Binding a bacterial guanylate cyclase domain-containing protein with a helical minibinder

The target was a bacterial guanylate cyclase domain-containing protein, and the sequence used may represent only one domain of it. Its binding site combined a helix bearing acidic side chains with neighbouring loops and strands.

Target sequence: MTMRVPRTFIFVDLSGFTNYTAAFGDDAAGRVLSAFRTIVRSVASERGVRIAKWLGDGCMCVAVNQRDALEFVLDLEQRAADVCSPLTVRAGLATGHALLFEGDDYIGSAVNMAARLCDHAKGVEVLMPTMHIERLPEGVSAEPYGEVELRGFPGPINVVELTGVPQPVDSDASDLWTRTPFI

Starting binder, 91 residues: SRLRRAAFQEMKKILKRYRRTGDSEEYVDRLLSYVRRALKRVRRELGGRERELTALSIYDFALSFARQAFGAQGNIEAYMALARRIKAIYQ

This is the structural model for those sequences.
Amino acid sequence: MTMRVPRTFIFVDLSGFTNYTAAFGDDAAGRVLSAFRTIVRSVASERGVRIAKWLGDGCMCVAVNQRDALEFVLDLEQRAADVCSPLTVRAGLATGHALLFEGDDYIGSAVNMAARLCDHAKGVEVLMPTMHIERLPEGVSAEPYGEVELRGFPGPINVVELTGVPQPVDSDASDLWTRTPFI
Amino acid sequence: SRLRRAAFQEMKKILKRYRRTGDSEEYVDRLLSYVRRALKRVRRELGGRERELTALSIYDFALSFARQAFGAQGNIEAYMALARRIKAIYQ
């Protein structure tokens, strides 16, 4: 039996990586990609987001809590902009129930929607359907982006661009003693 | 640092304005003016390794945003010209 679970899906990639590779060669592109993967792992670990798969110059990430996904992607966008310079990230997010197949594969329209929004985004754009927003974390804002037509979806979708500076990691470190089950 | 995060947000605002207006001369002027002010503030307010790393981040951000404004749109000559000016300010 398979399970349907609520998740937030994040697709993120390096905007213009193919053109960068063509202009500067494989060695330069490899160094930037290595830097990208390193910073994605770091921010994902800090923000409690799981890297589900690597996709060439991008990745698919999954969060149980939408707040974590939003903080992850905005933190990553900023931290990648100097680490992966001169490339920047773009991202698409969507929240929905997905079928968890064989323990590790997510099947659902939210997965596809997040991927299509990422493909639509320009560099330094972080896009999400307006109707998927639950509650914005402190420091995070949503600005109207407009209606977007996405491949595989029947009509235009109202979209927001997410912006802002999420709270620093460990801002509440003093509270860990009351919440952490420790051996 | 706070100065690093503020620089990213301001350069993003400058890029988003350019995406609305299409005014490339204004974009270049605003980006370079901001980079000059931001680096001056970093050099005044920070010291040691934090100063060096923050200044490098501002330089790297500026290159990334310049690429999004021009290079990613196919205007490689405008990107490279702006990148040279950014480098001159950083040095």
């Amino acid at each position: 039996m398979t399970m349907r679970v609520p998740r937030t899906f994040i697709f993120v990639d390096l905007s213009g990586f193919t053109n960068y590779t063509a202009a500067f060669g494989d060695d330069a592109a490899g160094r930037v990609l290595s830097a990208f993967r390193t910073i994605v792992r770091s921010v994902a670990s800090e923000r409690g987001v799981r890297i589900a798969k690597w996709l060439g110059d991008g990745c698919m990430c999954v969060a149980v809590n939408q707040r974590d996904a939003l903080e992850f992607v905005l933190d990553l966008e900023q931290r990648a902009a100097d680490v992966c310079s001169p490339l920047t990230v773009r991202a698409g997010l969507a929240t929905g129930h997905a079928l968890l197949f064989e323990g590790d594969d997510y099947i659902g329209s939210a997965v596809n929607m997040a991927a299509r929004l990422c493909d639509h985004a320009k560099g330094v754009e972080v896009l999400m359907p307006t109707m998927h927003i639950e509650r914005l974390p402190e420091g995070v804002s949503a600005e109207p982006y407009g209606e977007v037509e996405l491949r595989g979806f029947p009509g235009p979708i109202n979209v927001v661009e997410l912006t802002g500076v999420p709270q620093p990691v460990d801002s509440d470190a003093s509270d860990l003693w009351t919440r952490t089950p420790f051996i | 640092s706070r100065l690093r995060r503020a620089a990213f947000q301001e350069m993003k605002k400058i890029l988003k304005r350019y995406r609305r207006t299409g005014d490339s001369e204004e974009y270049v002027d605003r980006l370079l003016s901001y980079v000059r002010r931001a680096l001056k503030r970093v050099r005044r307010e920070l010291g040691g390794r934090e100063r060096e790393l923050t200044a490098l981040s501002i330089y790297d951000f500026a290159l990334s945003f310049a690429r999004q404004a021009f290079g990613a749109q196919g205007n490689i000559e405008a990107y490279m010209a702006l990148a040279r000016r950014i480098k001159a300010i950083y040095q």

At the start, binder helix 1 ran past the target's Asp82, Glu77, Glu161 and Glu125, while helix 3 lay against the target's Ala81, Asp82 and the loop from Ser85 to Thr88. All structures and effects described here came from computation, and none was measured in an experiment. Each round made one swap in the parent, meaning the best design so far, and was judged against it. Only beneficial swaps were carried forward.

Round 1. Lys12Tyr replaced a helix 1 lysine that formed salt bridges with the target's Glu77 and Glu161 and a hydrogen bond to its Val124 backbone. The swap was predicted to be strongly deleterious. The variant could not be placed reliably on the target, probably because a bulky, uncharged ring suited this acidic patch poorly.

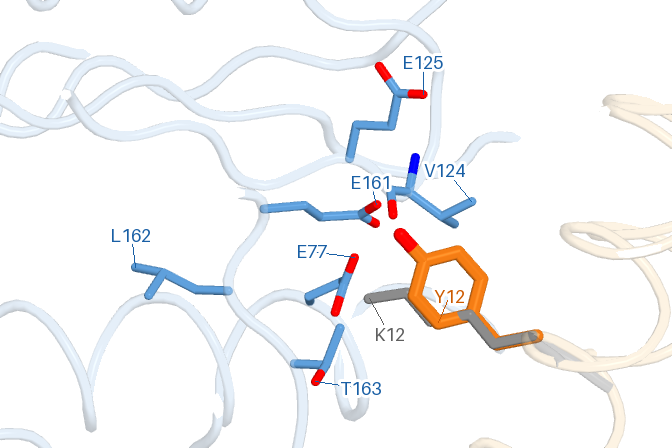
Lys12Tyr is overlaid on the parent's pose, with the old side chain in gray, the new one in orange, and target residues including Glu77, Val124 and Glu161 in blue. Throughout, dashed lines are the polar contacts of just the one model drawn; only those that persist from model to model count as bonds in the text.

Round 2. Gln9Phe changed a helix 1 residue that rested against the target's Gly164 and Val165 and hydrogen-bonded to the glycine backbone. The predicted effect was neutral. Phenylalanine gave up the hydrogen bond but still covered both residues, and binder Arg4 gained hydrogen bonding to target Gln78. The lost bond was apparently dispensable or compensated.

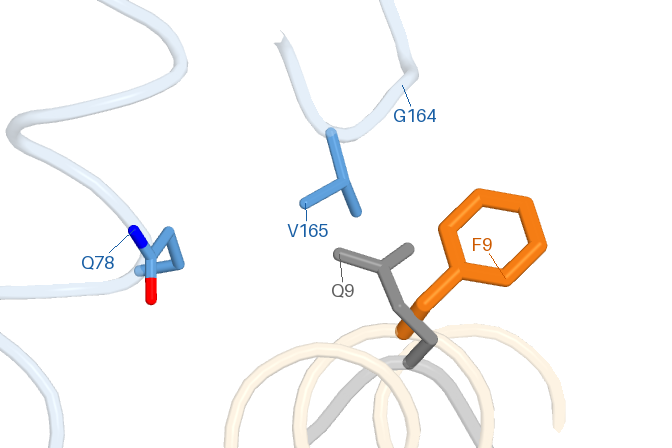
Gln9Phe is shown beside target Gln78, Gly164 and Val165.

Round 3. Arg19Ser shortened a helix 1 side chain that paired with target Glu125, hydrogen-bonded to the Gly123 backbone and lay against the similarly charged Lys122. This was predicted to be highly deleterious. Serine made no lasting contact, and binder Lys12 lost its salt bridge to target Glu161. Arginine's reach and charge seemed to outweigh any repulsion from the target lysine.

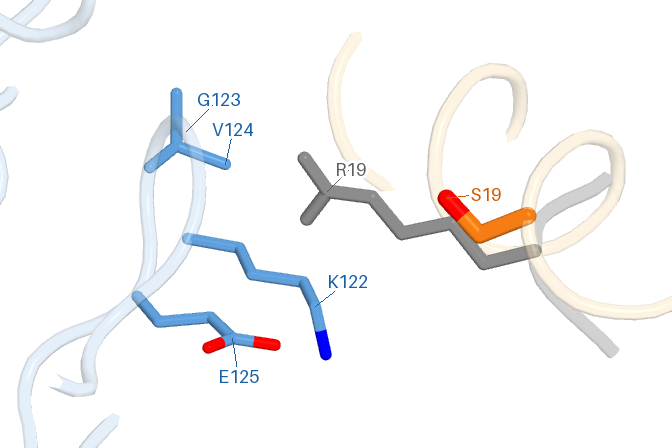
Arg19Ser appears with the target segment from Lys122 to Glu125.

Round 4. In helix 3, Ser57Glu replaced a serine that touched and hydrogen-bonded to target Asp82. A strongly deleterious effect was predicted, and no dependable binding arrangement emerged. The likely cause was that a small hydrogen-bond donor had become a longer, negative side chain facing another carboxylate.

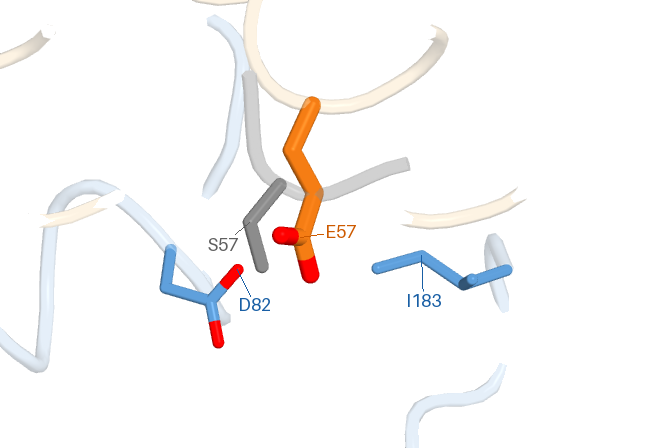
Ser57Glu is drawn with target Asp82 and Ile183.

Round 5. Leu63Tyr enlarged a helix 3 residue that only grazed the target's Ser85 and Pro86. The swap was predicted to be severely deleterious. Tyrosine grazed the same residues, while binder Lys12 lost its pairing with target Glu161 and binder Arg4 gained a hydrogen bond to the target's Gln78 backbone. The local contacts did not explain so large a penalty.

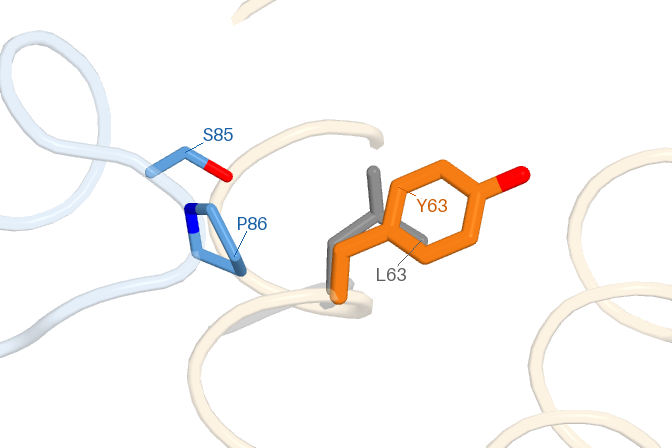
Leu63Tyr is shown next to target Ser85 and Pro86.

Round 6. Phe65Ala removed a helix 3 ring that leaned on target Val124. It was predicted to be strongly deleterious, leaving the binder's placement uncertain. Alanine was probably too small to cover the hydrophobic valine, and the ring may also have supported the binder's own fold.

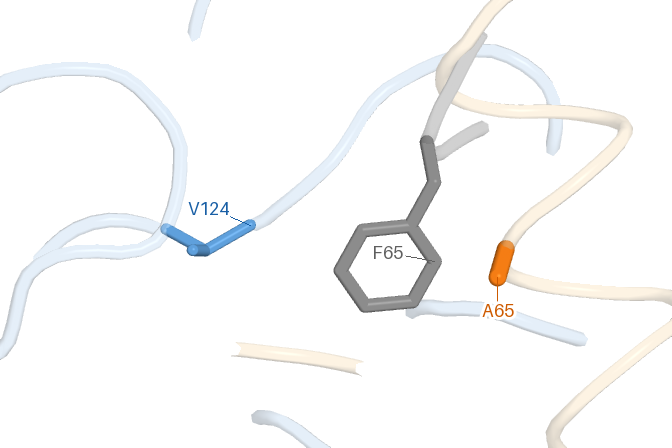
Phe65Ala is pictured with target Val124.

Round 7. Gln9Arg put a positive charge in place of the helix 1 glutamine lying against target Gly164 and Val165. The prediction was a highly deleterious change. Arginine held no stable contact with the target. Since phenylalanine had been tolerated without a hydrogen bond, the loss of close packing against this loop was the more plausible cause.

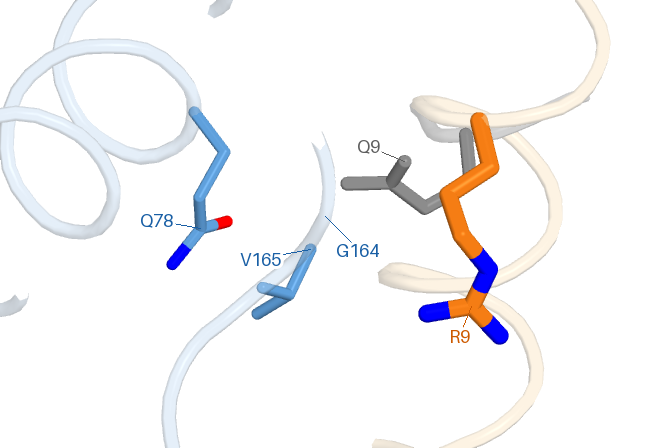
Gln9Arg appears alongside target Gln78, Gly164 and Val165.

Round 8. Arg4Ala trimmed an arginine near the start of helix 1 that formed a salt bridge with target Asp82. This swap was predicted to be severely deleterious. No well-defined complex was obtained, suggesting that this parent relied on a positive partner for the aspartate.

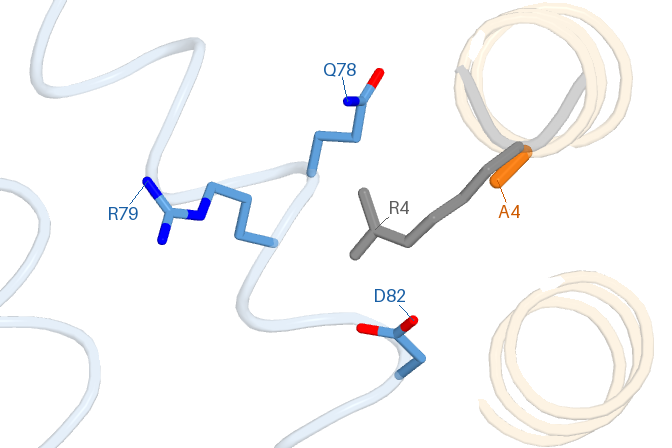
Arg4Ala is overlaid on the parent's pose near target Gln78, Arg79 and Asp82.

Round 9. Arg5Thr exchanged a helix 1 arginine that lay against the target's Gln78 and Val165. The swap was predicted to be beneficial, and the variant became the parent. Threonine kept that packing and added a hydrogen bond to Gln78, although binder Gln9 and Lys12 lost hydrogen bonds to the target backbone in this model. The arginine had made no salt bridge, so a compact side chain with a hydroxyl may have used the space better.

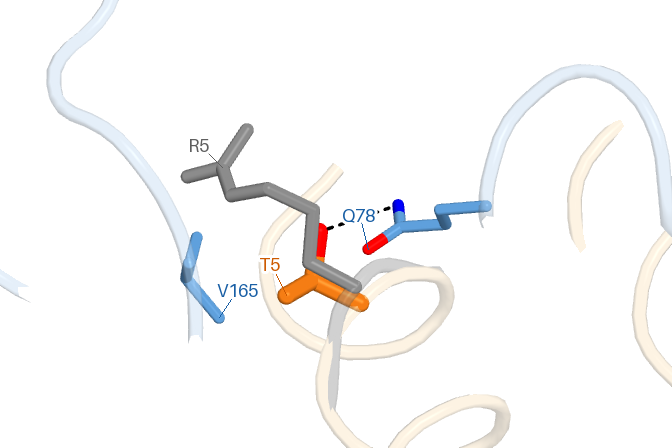
Arg5Thr is shown with target Gln78 and Val165.

Round 10. Asp60Arg reversed the charge of a helix 3 residue that touched target Asp82 and Ser85, with a backbone hydrogen bond to the latter. Predicted to be beneficial, it joined Arg5Thr in the parent. Arginine kept those contacts, formed a salt bridge with Asp82, lay against the target's Arg179 and Pro181, and hydrogen-bonded to the target backbone at Leu176 and Arg179. Binder Arg4 meanwhile lost its own bridge to Asp82. The gain probably came from turning repulsion into attraction and from reaching the target's C-terminal segment.

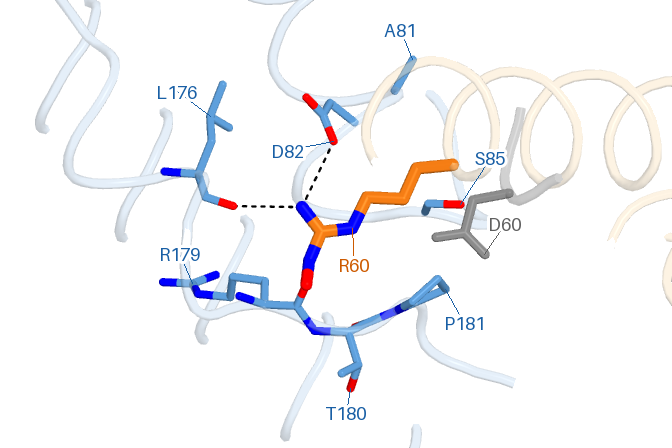
Asp60Arg is drawn among target residues including Asp82, Ser85, Leu176, Arg179 and Pro181.

Round 11. Arg4Leu altered the helix 1 arginine that now only brushed target Gln78, Asp82 and Asp172. The effect was predicted to be deleterious. Leucine made only glancing contact with Gln78, and binder Thr5 no longer packed against that residue. A positive charge near these acids may still have helped at a distance. The penalty was smaller than for alanine, perhaps because binder Arg60 now paired with Asp82, though both parent and substitute differed.

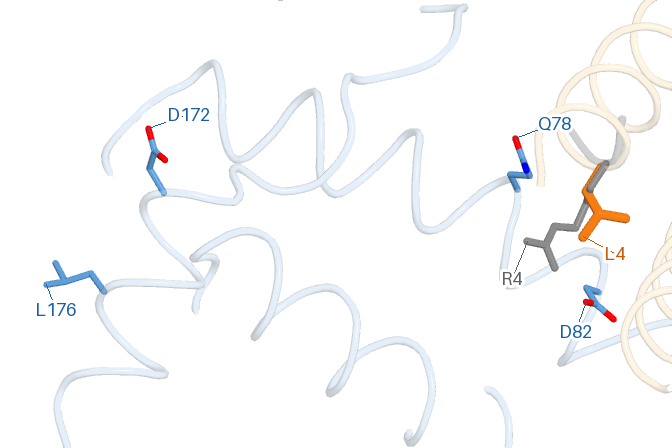
Arg4Leu appears with target Gln78, Asp82, Asp172 and Leu176.

Round 12. Gln68Asn shortened a helix 3 amide that hydrogen-bonded to target Ser15 and Thr88 and touched Gly123. It was predicted to be neutral. Asparagine retained the Thr88 bond and the Gly123 contact, which suggested that the bond to Ser15 contributed little.

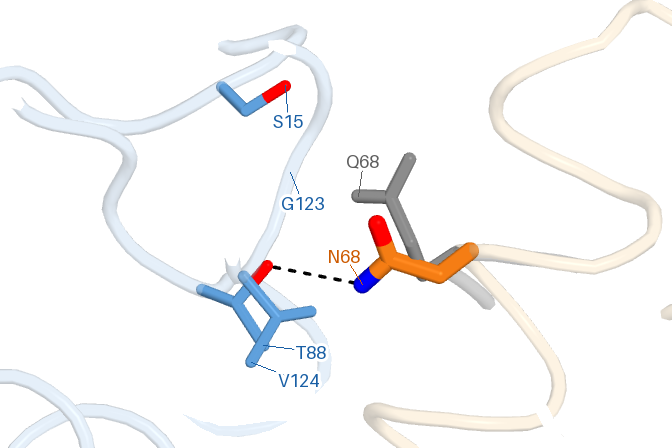
Gln68Asn is pictured near target Ser15, Thr88, Gly123 and Val124.

Round 13. Lys12Leu placed a hydrophobic residue where helix 1 formed salt bridges with target Glu77 and Glu161. A deleterious effect was predicted. Leucine settled against target Val124 instead, and binder Thr5 lost its packing against target Gln78. Together with the tyrosine result, this implied that nonpolar contact could not replace a positive charge between the glutamates.

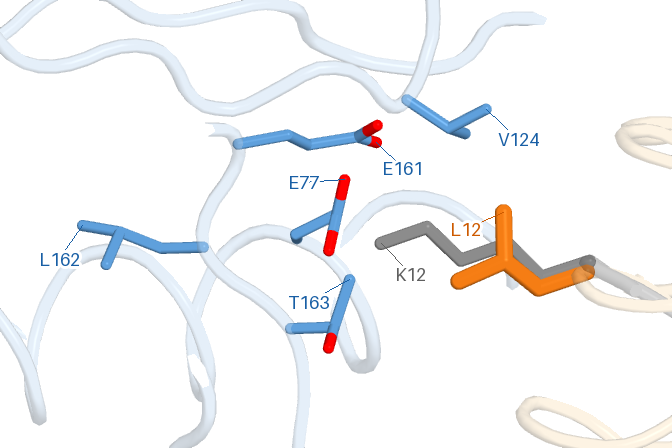
Lys12Leu is shown with target residues including Glu77, Val124 and Glu161.

Round 14. Leu56Val reduced a helix 3 side chain at the fringe of the interface, in faint contact with target Arg179. The swap was predicted to be neutral. Valine touched Arg179 just as lightly, so there was probably little to gain or lose between these similar residues.

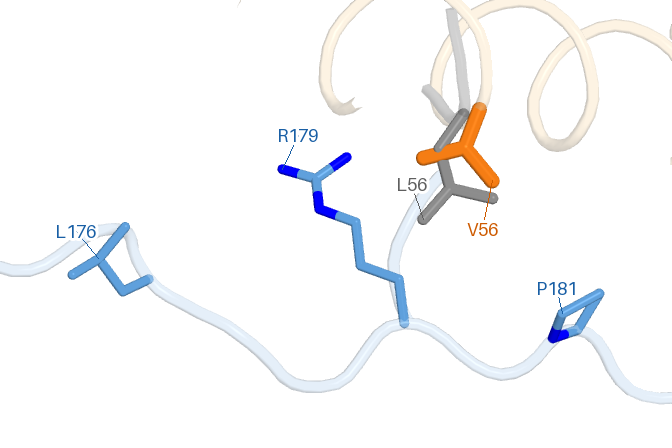
Leu56Val is drawn beside target Leu176, Arg179 and Pro181.

Round 15. In helix 4, Tyr79Val removed a ring that rested on target Pro86. The outcome was predicted to be neutral. Valine had no persistent target contact, and binder Arg67 lost a hydrogen bond to the target's Ser15 backbone, while binder Leu15 gained contact with target Val124. Either the losses were minor or the new packing offset them.

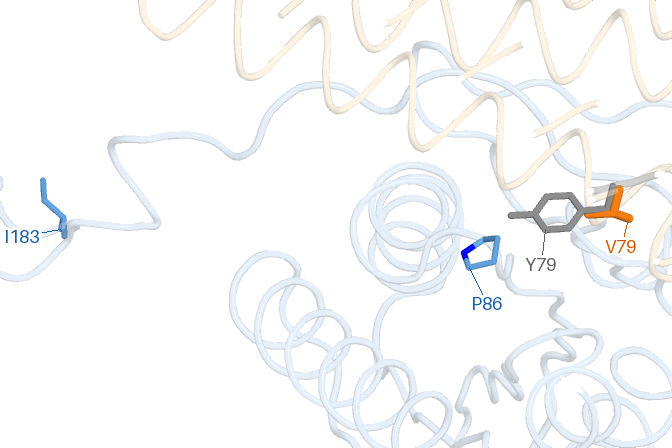
Tyr79Val appears with target Pro86 and Ile183.

Round 16. Phe8Gln substituted a polar amide for the helix 1 ring lying across target Glu77, Gln78 and Ala81. This was predicted to be strongly deleterious, and the binder had no trustworthy position on the target. The flat ring probably covered the alanine and the nonpolar stems of its neighbours in a way that flexible glutamine could not.

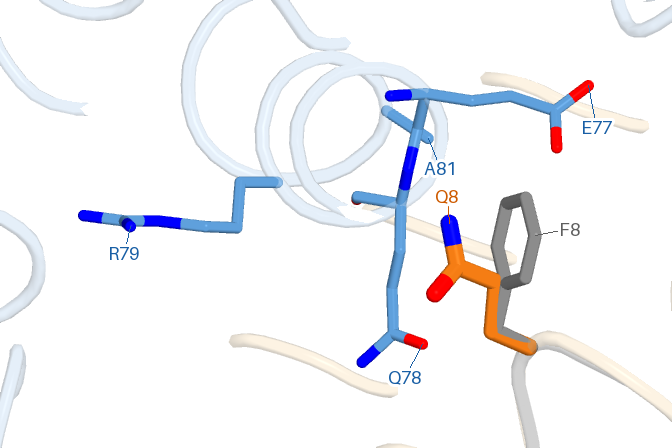
Phe8Gln is overlaid on the parent's pose beside target Glu77, Gln78, Arg79 and Ala81.

Round 17. Ser64Met enlarged a helix 3 serine that sat against target Ala81 and Pro86 and hydrogen-bonded to Ser85 and the Ala81 backbone. The swap was predicted to be highly deleterious. Methionine touched Ala81, Pro86 and Thr88 but made no hydrogen bonds. Binder Arg60 also lost its salt bridge to target Asp82, although binder Arg4 regained one. The extra bulk probably disturbed a close polar fit.

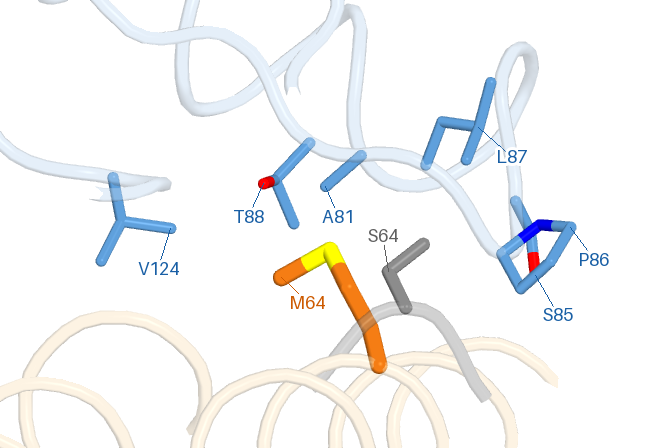
Ser64Met is shown among target residues including Ala81, Ser85, Pro86 and Thr88.

Round 18. Leu32Ala truncated a helix 2 residue that had no regular contact with the target. Its predicted effect was neutral. Alanine likewise stayed out of the interface, and the modelled binder apparently tolerated the smaller side chain.

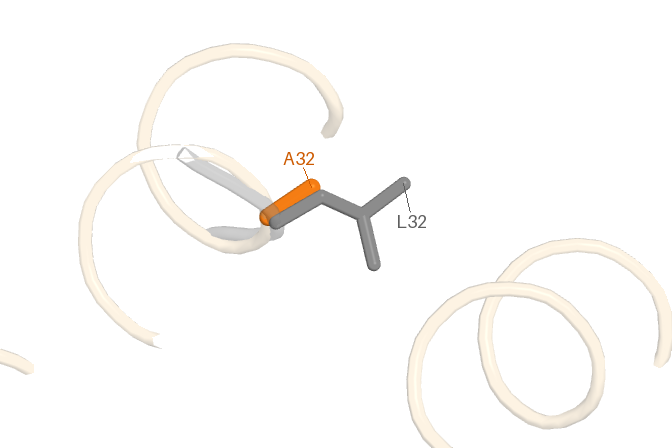
Leu32Ala is shown with no target residue near enough to draw.

The best design overall was Arg5Thr/Asp60Arg, the parent from round 10 onward. It was predicted to be far better than the starting binder, and its interface was modelled with confidence.

Final sequence: SRLRTAAFQEMKKILKRYRRTGDSEEYVDRLLSYVRRALKRVRRELGGRERELTALSIYRFALSFARQAFGAQGNIEAYMALARRIKAIYQ

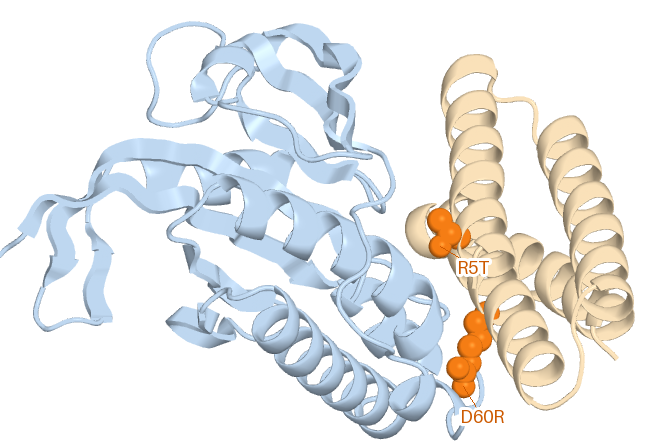
The whole final complex is shown with the target in pale blue, the binder in pale orange, and the Arg5Thr/Asp60Arg side chains as orange spheres.

Taken together, the predictions favored a binder that met this target's acids with long, positive side chains: Lys12 for target Glu77 and Glu161, Arg19 for target Glu125, and Arg60 for target Asp82 and the C-terminal segment, with Arg4 kept nearby. They favored aromatic rings at binder positions 8 and 65, covering the target's Ala81 region and Val124 respectively. Small hydroxyl-bearing residues suited the close approaches, with binder Thr5 at target Gln78, Ser57 at target Asp82, and Ser64 at target Ala81 and Ser85. Binder position 9 accepted either glutamine or phenylalanine against target Val165.

The predictions disfavored acidic side chains facing target Asp82, removal of those positive charges or rings, and, in the binder, methionine at 64, tyrosine at 63 or arginine at 9. Smaller residues were tolerated at binder positions 32, 56, 68 and 79, but brought no predicted gain.